# A nanobody against a bacterial DUF4258 domain-containing protein

The starting design was a 121-residue nanobody (VHH), modelled against a bacterial DUF4258 domain-containing protein with all three CDR loops and part of its framework in contact. Every structure and outcome described here came from computational prediction, not measurement.

Target sequence: MLKEREISEEWVWRTINNSDWENIGEDNNIHYFKSIVEHKEQVLHVVVNPHISPKKVVTVFFDRRARRQK

Starting design: QWQLVESGGGLVQAGGSLRLSCTASGFTDFRGYVGWYRQTAGNEREWVAFILRGDSTDYADSVEGRFTISRDNAKNTVYLQMNSLKPEDTAVYYCAADRYEGGVDQLQEYWGQGTPVTVSS

Computed backbone of the complex, before any changes:
């Protein structure tokens, strides 16, 4: 999945550890968002299931519709 | 270096309240994800609640309405206020936090040692 989308594992961890913003989706998963400078500042969207240990990354993609909300 | 310490556990009668604390030291940034989990003997850890960097929170169905997670960033502490306690809440409670350590390609989960809670009927 990550290789098919040319997504670096480092970008995924950066997004989880130091997100620009996050929210809780209707799926009860955590949704992390970060603009990735190395990829035209597109927003990487990482979805994590926090209800199991260790936490599991469910999906990762560049999200064209993502907007930071305050 | 890094350390999470849970406190506030103990023995309480059903219907009572306890406030658990999860205090961090050695972290460069303790404003990210913090989760509370609990475990009984012979079972896997069960998720209870979490709080995110933006202070969004969520709760397991079994505790929603009774437990409240909150954060005091000035004290590097996350709290779990537990009200209307039931015997089935008896467990060892753990906090867990994400932290970035070392190279850019590593994610770590850090766990406290746990604080036992016993709720008697």
């Amino acid at each position: 999945m990550l290789k098919e989308r040319e997504i670096s594992e480092e970008w995924v961890w950066r997004t989880i550890n130091n997100s620009d913003w996050e929210n809780i989706g209707e799926d009860n998963n955590i949704h992390y968002f970060k603009s990735i400078v190395e990829h035209k500042e597109q927003v990487l969207h990482v979805v994590v299931n926090p209800h199991i240990s260790p936490k599991k990354v469910v999906t990762v993609f560049f999200d064209r519709r993502a907007r930071r909300q305050k | 270096q890094w350390q999470l310490v849970e406190s506030g556990g103990g023995l309480v009668q059903a219907g009572g309240s306890l406030r658990l604390s999860c205090t961090a030291s050695g972290f460069t940034d303790f404003r990210g994800y913090v989760g509370w989990y609990r475990q009984t003997a012979g079972n896997e850890r069960e998720w209870v609640a979490f709080i995110l960097r933006g202070d969004s929170t969520d709760y397991a169905d079994s505790v929603e309405g009774r437990f409240t997670i909150s954060r005091d960033n000035a004290k590097n502490t996350v709290y779990l206020q537990m009200n209307s306690l039931k015997p089935e809440d008896t467990a060892v409670y753990y906090c867990a936090a994400d932290r970035y350590e070392g190279g850019v390609d590593q994610l770590q989960e850090y766990w406290g040692q746990g604080t036992p809670v016993t709720v008697s009927s």

Residues are numbered sequentially along each chain, not by an antibody scheme. Binder Tyr33, Phe50 and Leu52 covered a hydrophobic patch formed by target Ile24, Ile30 and Pro50, while binder Arg53 lay against target Glu22. CDR3 reached the target helix bearing Trp13 and Asn17, and the loop's Asp98 and Glu109 formed salt bridges with target Lys55. Framework residues Tyr37, Trp47 and Trp111 met the target loop from Pro50 to Ser53.

Each mutation was made on the best design so far, called the parent.

## 1. Arg99His

With Arg99His in CDR3, the design ranked about the same as the parent and was not kept. Both side chains only grazed target Asn17, so little was at stake. A new backbone hydrogen bond from binder Val104 to target Trp13 brought no evident benefit.

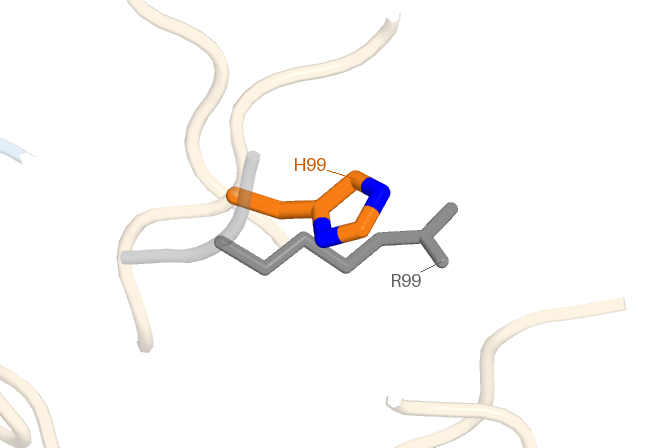
Arg99His, with the old side chain gray and the new one orange; target residues, blue in the close-ups, are here too distant to be drawn. Each close-up shows one of several predicted models, with close polar atoms joined by dashes; the text goes by what most predictions agree on, which may be fewer bonds.

## 2. Glu109Ile

Glu109Ile in CDR3 ranked far worse. The glutamate had rested on target Pro54 and held target Lys55 through a salt bridge and a hydrogen bond to its backbone. An isoleucine side chain can form neither bond, which may explain the decline, but the complex was predicted too uncertainly to assign new contacts.

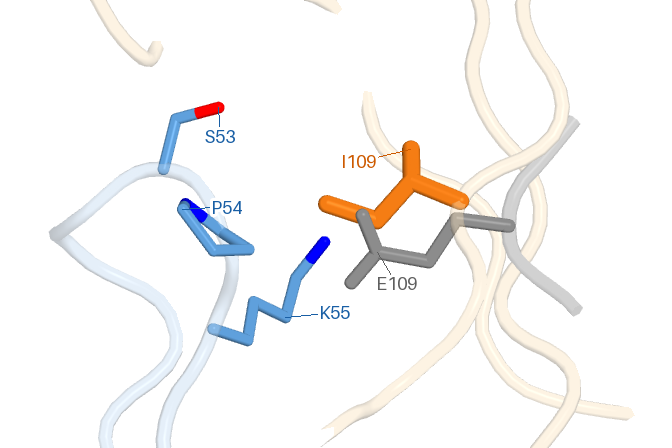
Glu109Ile beside target Ser53, Pro54 and Lys55.

## 3. Tyr33Arg

The CDR1 mutation Tyr33Arg ranked level with the parent and was set aside. Tyrosine had touched target Ile30, Pro50 and Lys55; arginine kept the Ile30 contact but brought a positive charge near Lys55. The nanobody shifted, loosening its contacts with target Pro50 as binder Tyr100 moved from target Asn17 to Glu9. Gains and losses may have cancelled.

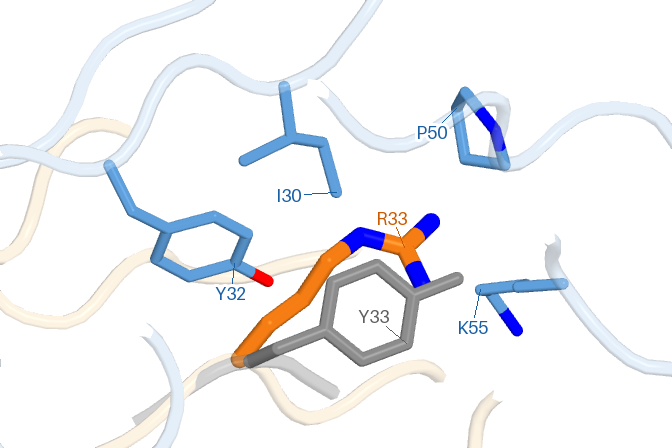
Tyr33Arg with target Ile30, Tyr32, Pro50 and Lys55.

## 4. Gly54Asn

Gly54Asn in CDR2 ranked far better, and this design became the parent. Glycine had scarcely reached target Glu22. Asparagine packed against it, with hydrogen bonds involving its own backbone and that of the glutamate. Backbone groups in an exposed strand can be good partners for an amide, and this anchoring probably drove the gain. Elsewhere, binder Leu107 moved from target Trp13 to Lys55, and binder Glu109 lost its hydrogen bond to that lysine's backbone.

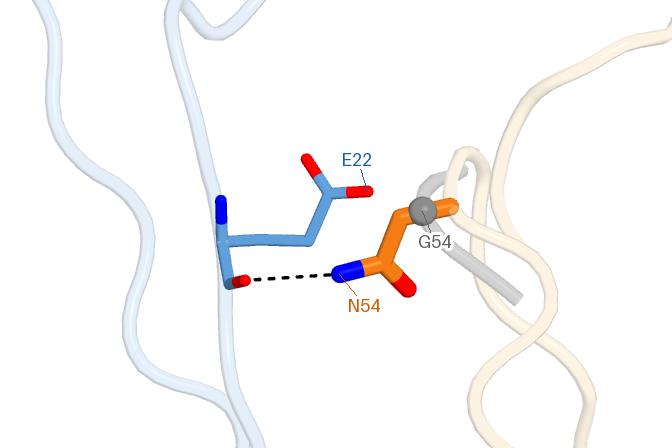
Gly54Asn beside target Glu22.

## 5. Asp58Leu

The design carrying Asp58Leu in CDR2 ranked worse. Leucine packed against target Ile24 and Asn28, which aspartate had only brushed, so the contacts did not explain the decline.

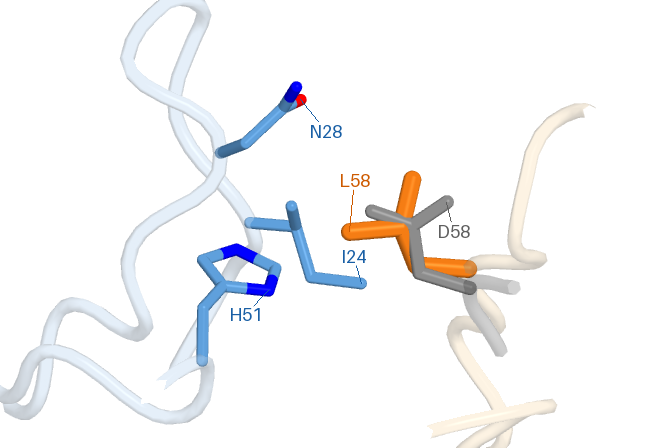
Asp58Leu with target Ile24, Asn28 and His51.

## 6. Leu107Met

Leu107Met in CDR3 ranked worse than the parent. Leucine had lain against target Ile16, Lys55 and Val57. Methionine exchanged Val57 for target Val48 and paired its backbone with that of Lys55, to which binder Glu109 also regained its hydrogen bond. Despite these additions, the site may have preferred leucine's compact, branched shape.

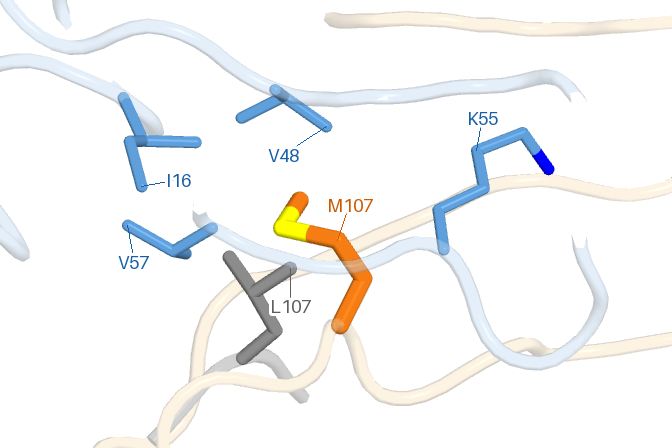
Leu107Met among target Ile16, Val48, Lys55 and Val57.

## 7. Tyr100Ala

Tyr100Ala in CDR3 left the ranking essentially unchanged, and tyrosine stayed. The ring had rested on target Trp13, whereas alanine only skimmed Trp13 and Asn17. Binder Leu107 moved from target Ile16 onto Trp13, perhaps compensating.

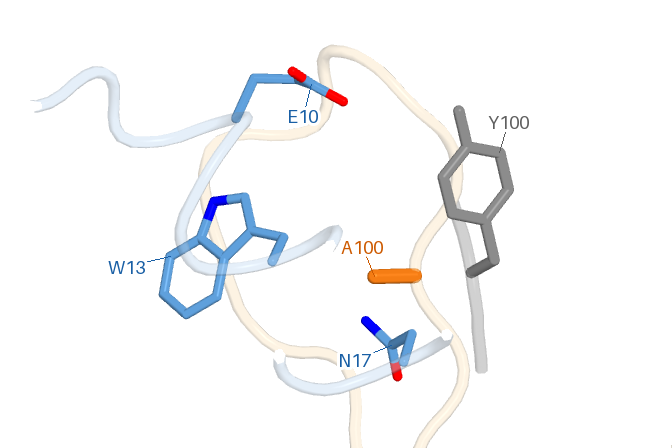
Tyr100Ala near target Glu10, Trp13 and Asn17.

## 8. Asp98Glu

With Asp98Glu in CDR3, the design ranked far worse. Glutamate preserved the salt bridge with target Lys55 and added packing against it, so no lost contact accounted for the result. Possibly a longer charged side chain was hard to accommodate at the base of the loop.

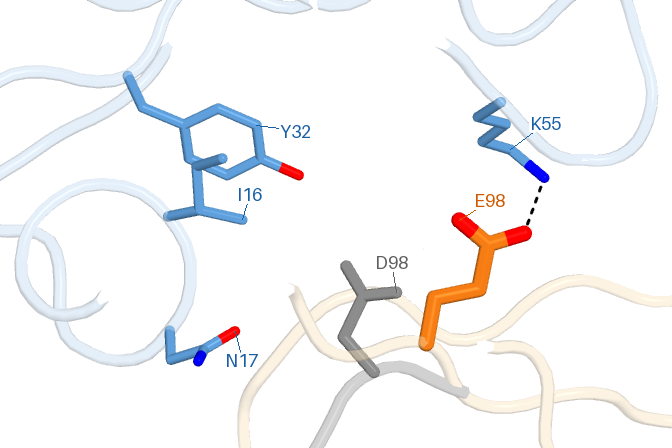
Asp98Glu with target Ile16, Asn17, Tyr32 and Lys55.

## 9. Asp105Tyr

Asp105Tyr, further along CDR3, ranked worse. Aspartate had made no consistent contact with the target, while tyrosine leaned on target Glu9. The added contact left the decline unexplained, though a bulky ring could have altered the loop's preferred shape.

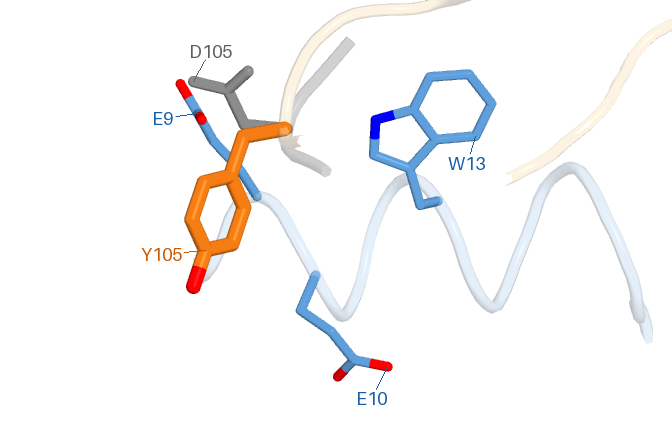
Asp105Tyr near target Glu9, Glu10 and Trp13.

## 10. Asp98Ala

The CDR3 mutation Asp98Ala ranked better and joined Gly54Asn in the parent. Simple packing replaced the salt bridge with target Lys55. Binder Arg53 also gained contact with target Asn18, and binder Leu107 left target Ile16. The order of alanine, aspartate, then glutamate suggested a preference for a small, neutral residue. Stripping water from a carboxylate can cost more than its salt bridge repays.

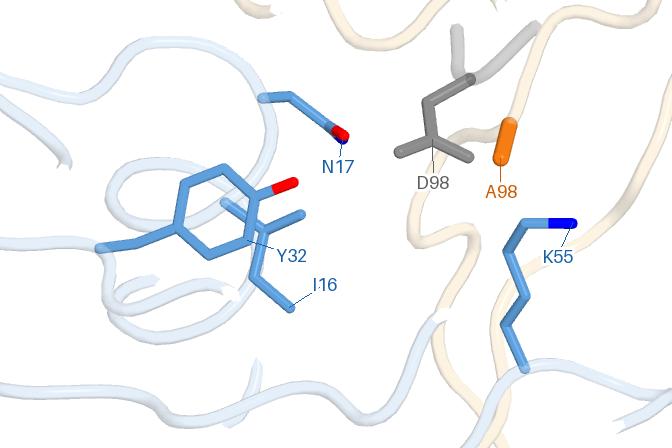
Asp98Ala with target Ile16, Asn17, Tyr32 and Lys55.

## 11. Phe50Met

Phe50Met in CDR2 ranked on a par with the parent and was not adopted. Methionine covered target Ile24 and Ile30, as phenylalanine had, and also reached Pro50. Binder Glu109 regained its hydrogen bond to the backbone of target Lys55. The patch apparently accepted hydrophobic bulk with or without a ring.

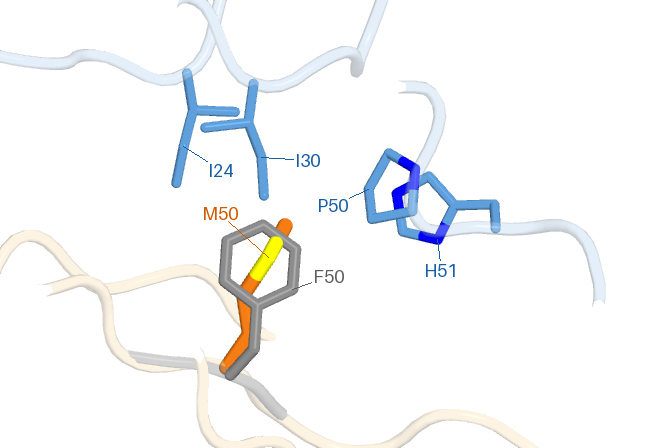
Phe50Met against target Ile24, Ile30, Pro50 and His51.

## 12. Leu107Phe

Leu107Phe gave a design that ranked worse. In this parent, the CDR3 leucine touched target Val48 and formed a backbone-to-backbone hydrogen bond with Lys55. Phenylalanine spread across target Ile16, Val48, Lys55 and Lys56 but lacked that bond. Binder Asp105 also lost its backbone pairing with target Val57, binder Gln106 moved from target Pro54 to Val57, and binder Arg99 left target Asn17. As with methionine, shape seemed to matter more than the extent of contact.

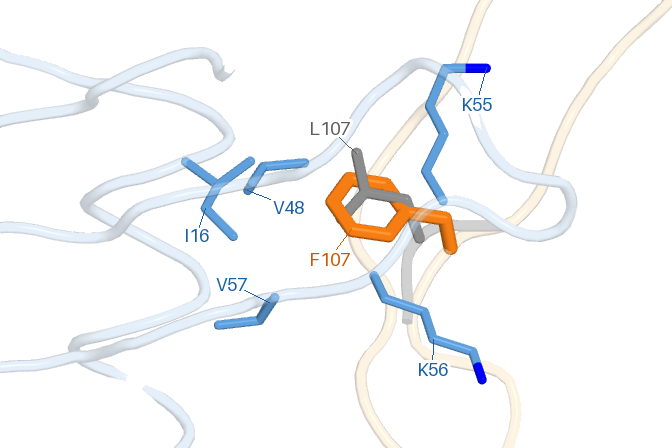
Leu107Phe among target Ile16, Val48, Lys55, Lys56 and Val57.

## 13. Val104Thr

After Val104Thr in CDR3, the design ranked about the same, and valine remained. These similarly sized residues both barely reached target Glu9, so the added hydroxyl probably had little to act on.

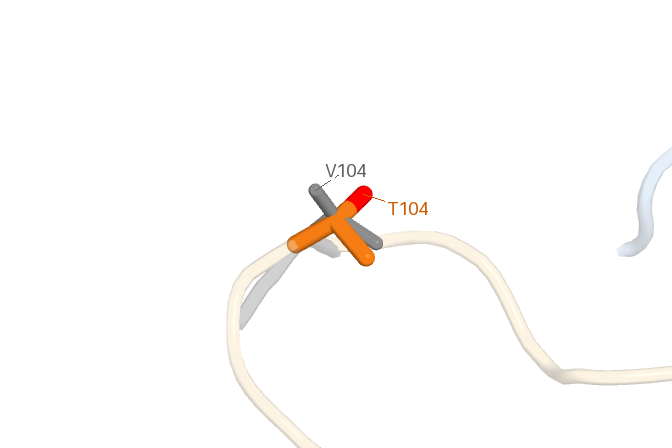
Val104Thr, with no target residue near enough to be drawn.

## 14. Gln106Glu

Gln106Glu in CDR3 ranked alongside the parent without replacing it. Both side chains rested on target Pro54, a contact that seemed indifferent to charge. Binder Arg53 lost its packing against target Asn18 at no evident cost.

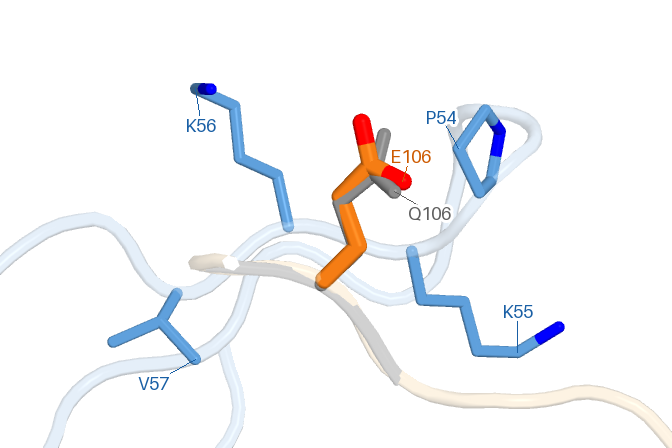
Gln106Glu beside target Pro54, Lys55, Lys56 and Val57.

## 15. Tyr33Asp

In CDR1, Tyr33Asp ranked far worse. Tyrosine's packing against target Ile30 and Lys55 gave way to packing and a hydrogen bond with target Tyr32, and the new carboxylate sat close to target Glu22. Added packing by binder Leu52, Leu107 and Glu109 did not rescue the design. Repulsion from Glu22 and loss of the Ile30 contact were plausible causes, since the arginine tolerated earlier incurred neither.

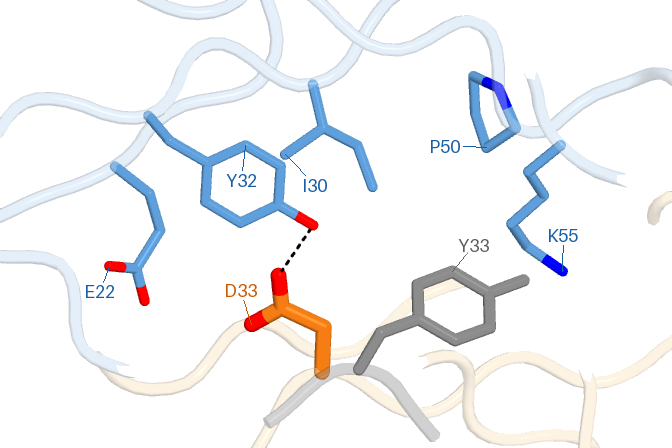
Tyr33Asp with target Glu22, Ile30, Tyr32, Pro50 and Lys55.

## 16. Gly103Ala

Gly103Ala in CDR3 made no appreciable difference to the ranking and was not kept. Alanine preserved glycine's backbone hydrogen bond to target Glu9. Binder Tyr100 lost its contacts with that glutamate, while binder Leu107 regained target Ile16, possibly an even exchange.

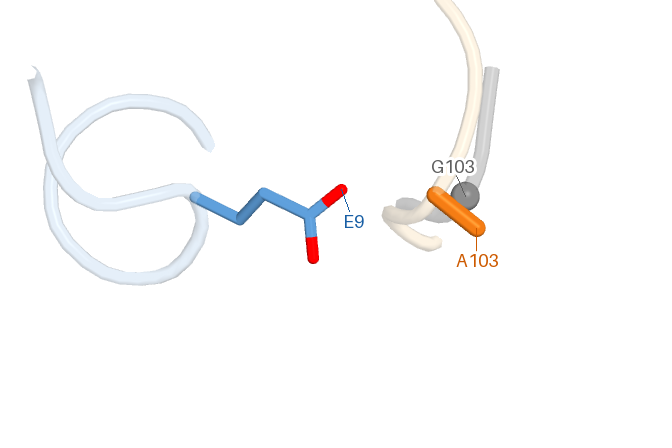
Gly103Ala beside target Glu9.

## 17. Gly103Asp

Gly103Asp ranked about equal to the parent, so glycine stayed. The backbone hydrogen bond to target Glu9 disappeared, and aspartate found no lasting partner on the target, although binder Leu107 again reached target Ile16. That hydrogen bond appeared dispensable.

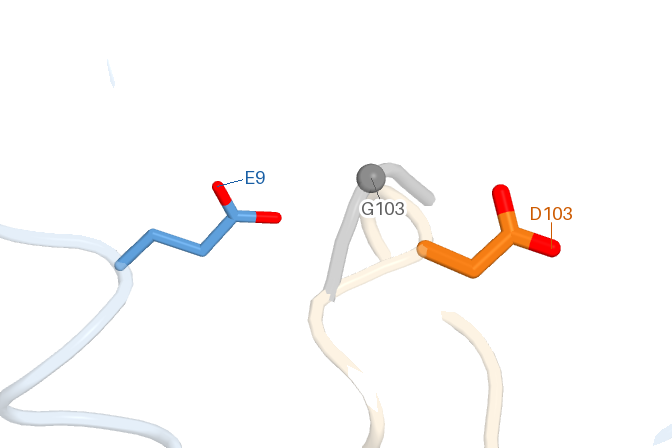
Gly103Asp near target Glu9.

## What the target wants from a binder

The best design combined Gly54Asn and Asp98Ala. It ranked far better than the starting design, and its interface was predicted with confidence.

Final design: QWQLVESGGGLVQAGGSLRLSCTASGFTDFRGYVGWYRQTAGNEREWVAFILRNDSTDYADSVEGRFTISRDNAKNTVYLQMNSLKPEDTAVYYCAAARYEGGVDQLQEYWGQGTPVTVSS

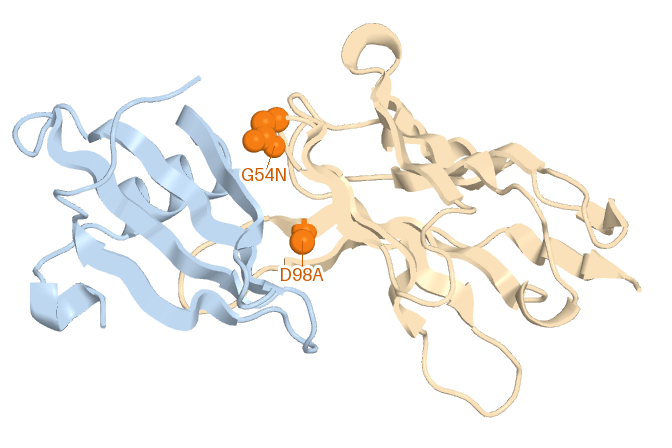
The final complex, with the target pale blue, the binder pale orange and the side chains that differ from the start shown as orange spheres.

Along the target's strands, the predictions favored hydrophobic cover next to a polar anchor. Binder Tyr33, Phe50 and Leu52 covered the patch around target Ile24 and Ile30, and binder Asn54, the largest gain, hydrogen-bonded with target Glu22. Methionine was acceptable at binder position 50, as was arginine at 33 in the starting design.

Around target Lys55, they favored glutamate at binder position 109, a small neutral residue at 98 and leucine at 107, with the CDR3 backbone paired to target Lys55 and Val57. Binder Tyr100 finished in broad contact with the target helix, although alanine had matched it in an earlier parent, so its importance remained uncertain. Binder positions 99, 103, 104 and 106 tolerated the mutations tried.

On the binder, the predictions disfavored aspartate at 33, an acid at 98 (especially glutamate) and isoleucine at 109. They also disfavored leucine at 58, tyrosine at 105 and methionine or phenylalanine at 107, all of which added contacts yet ranked worse.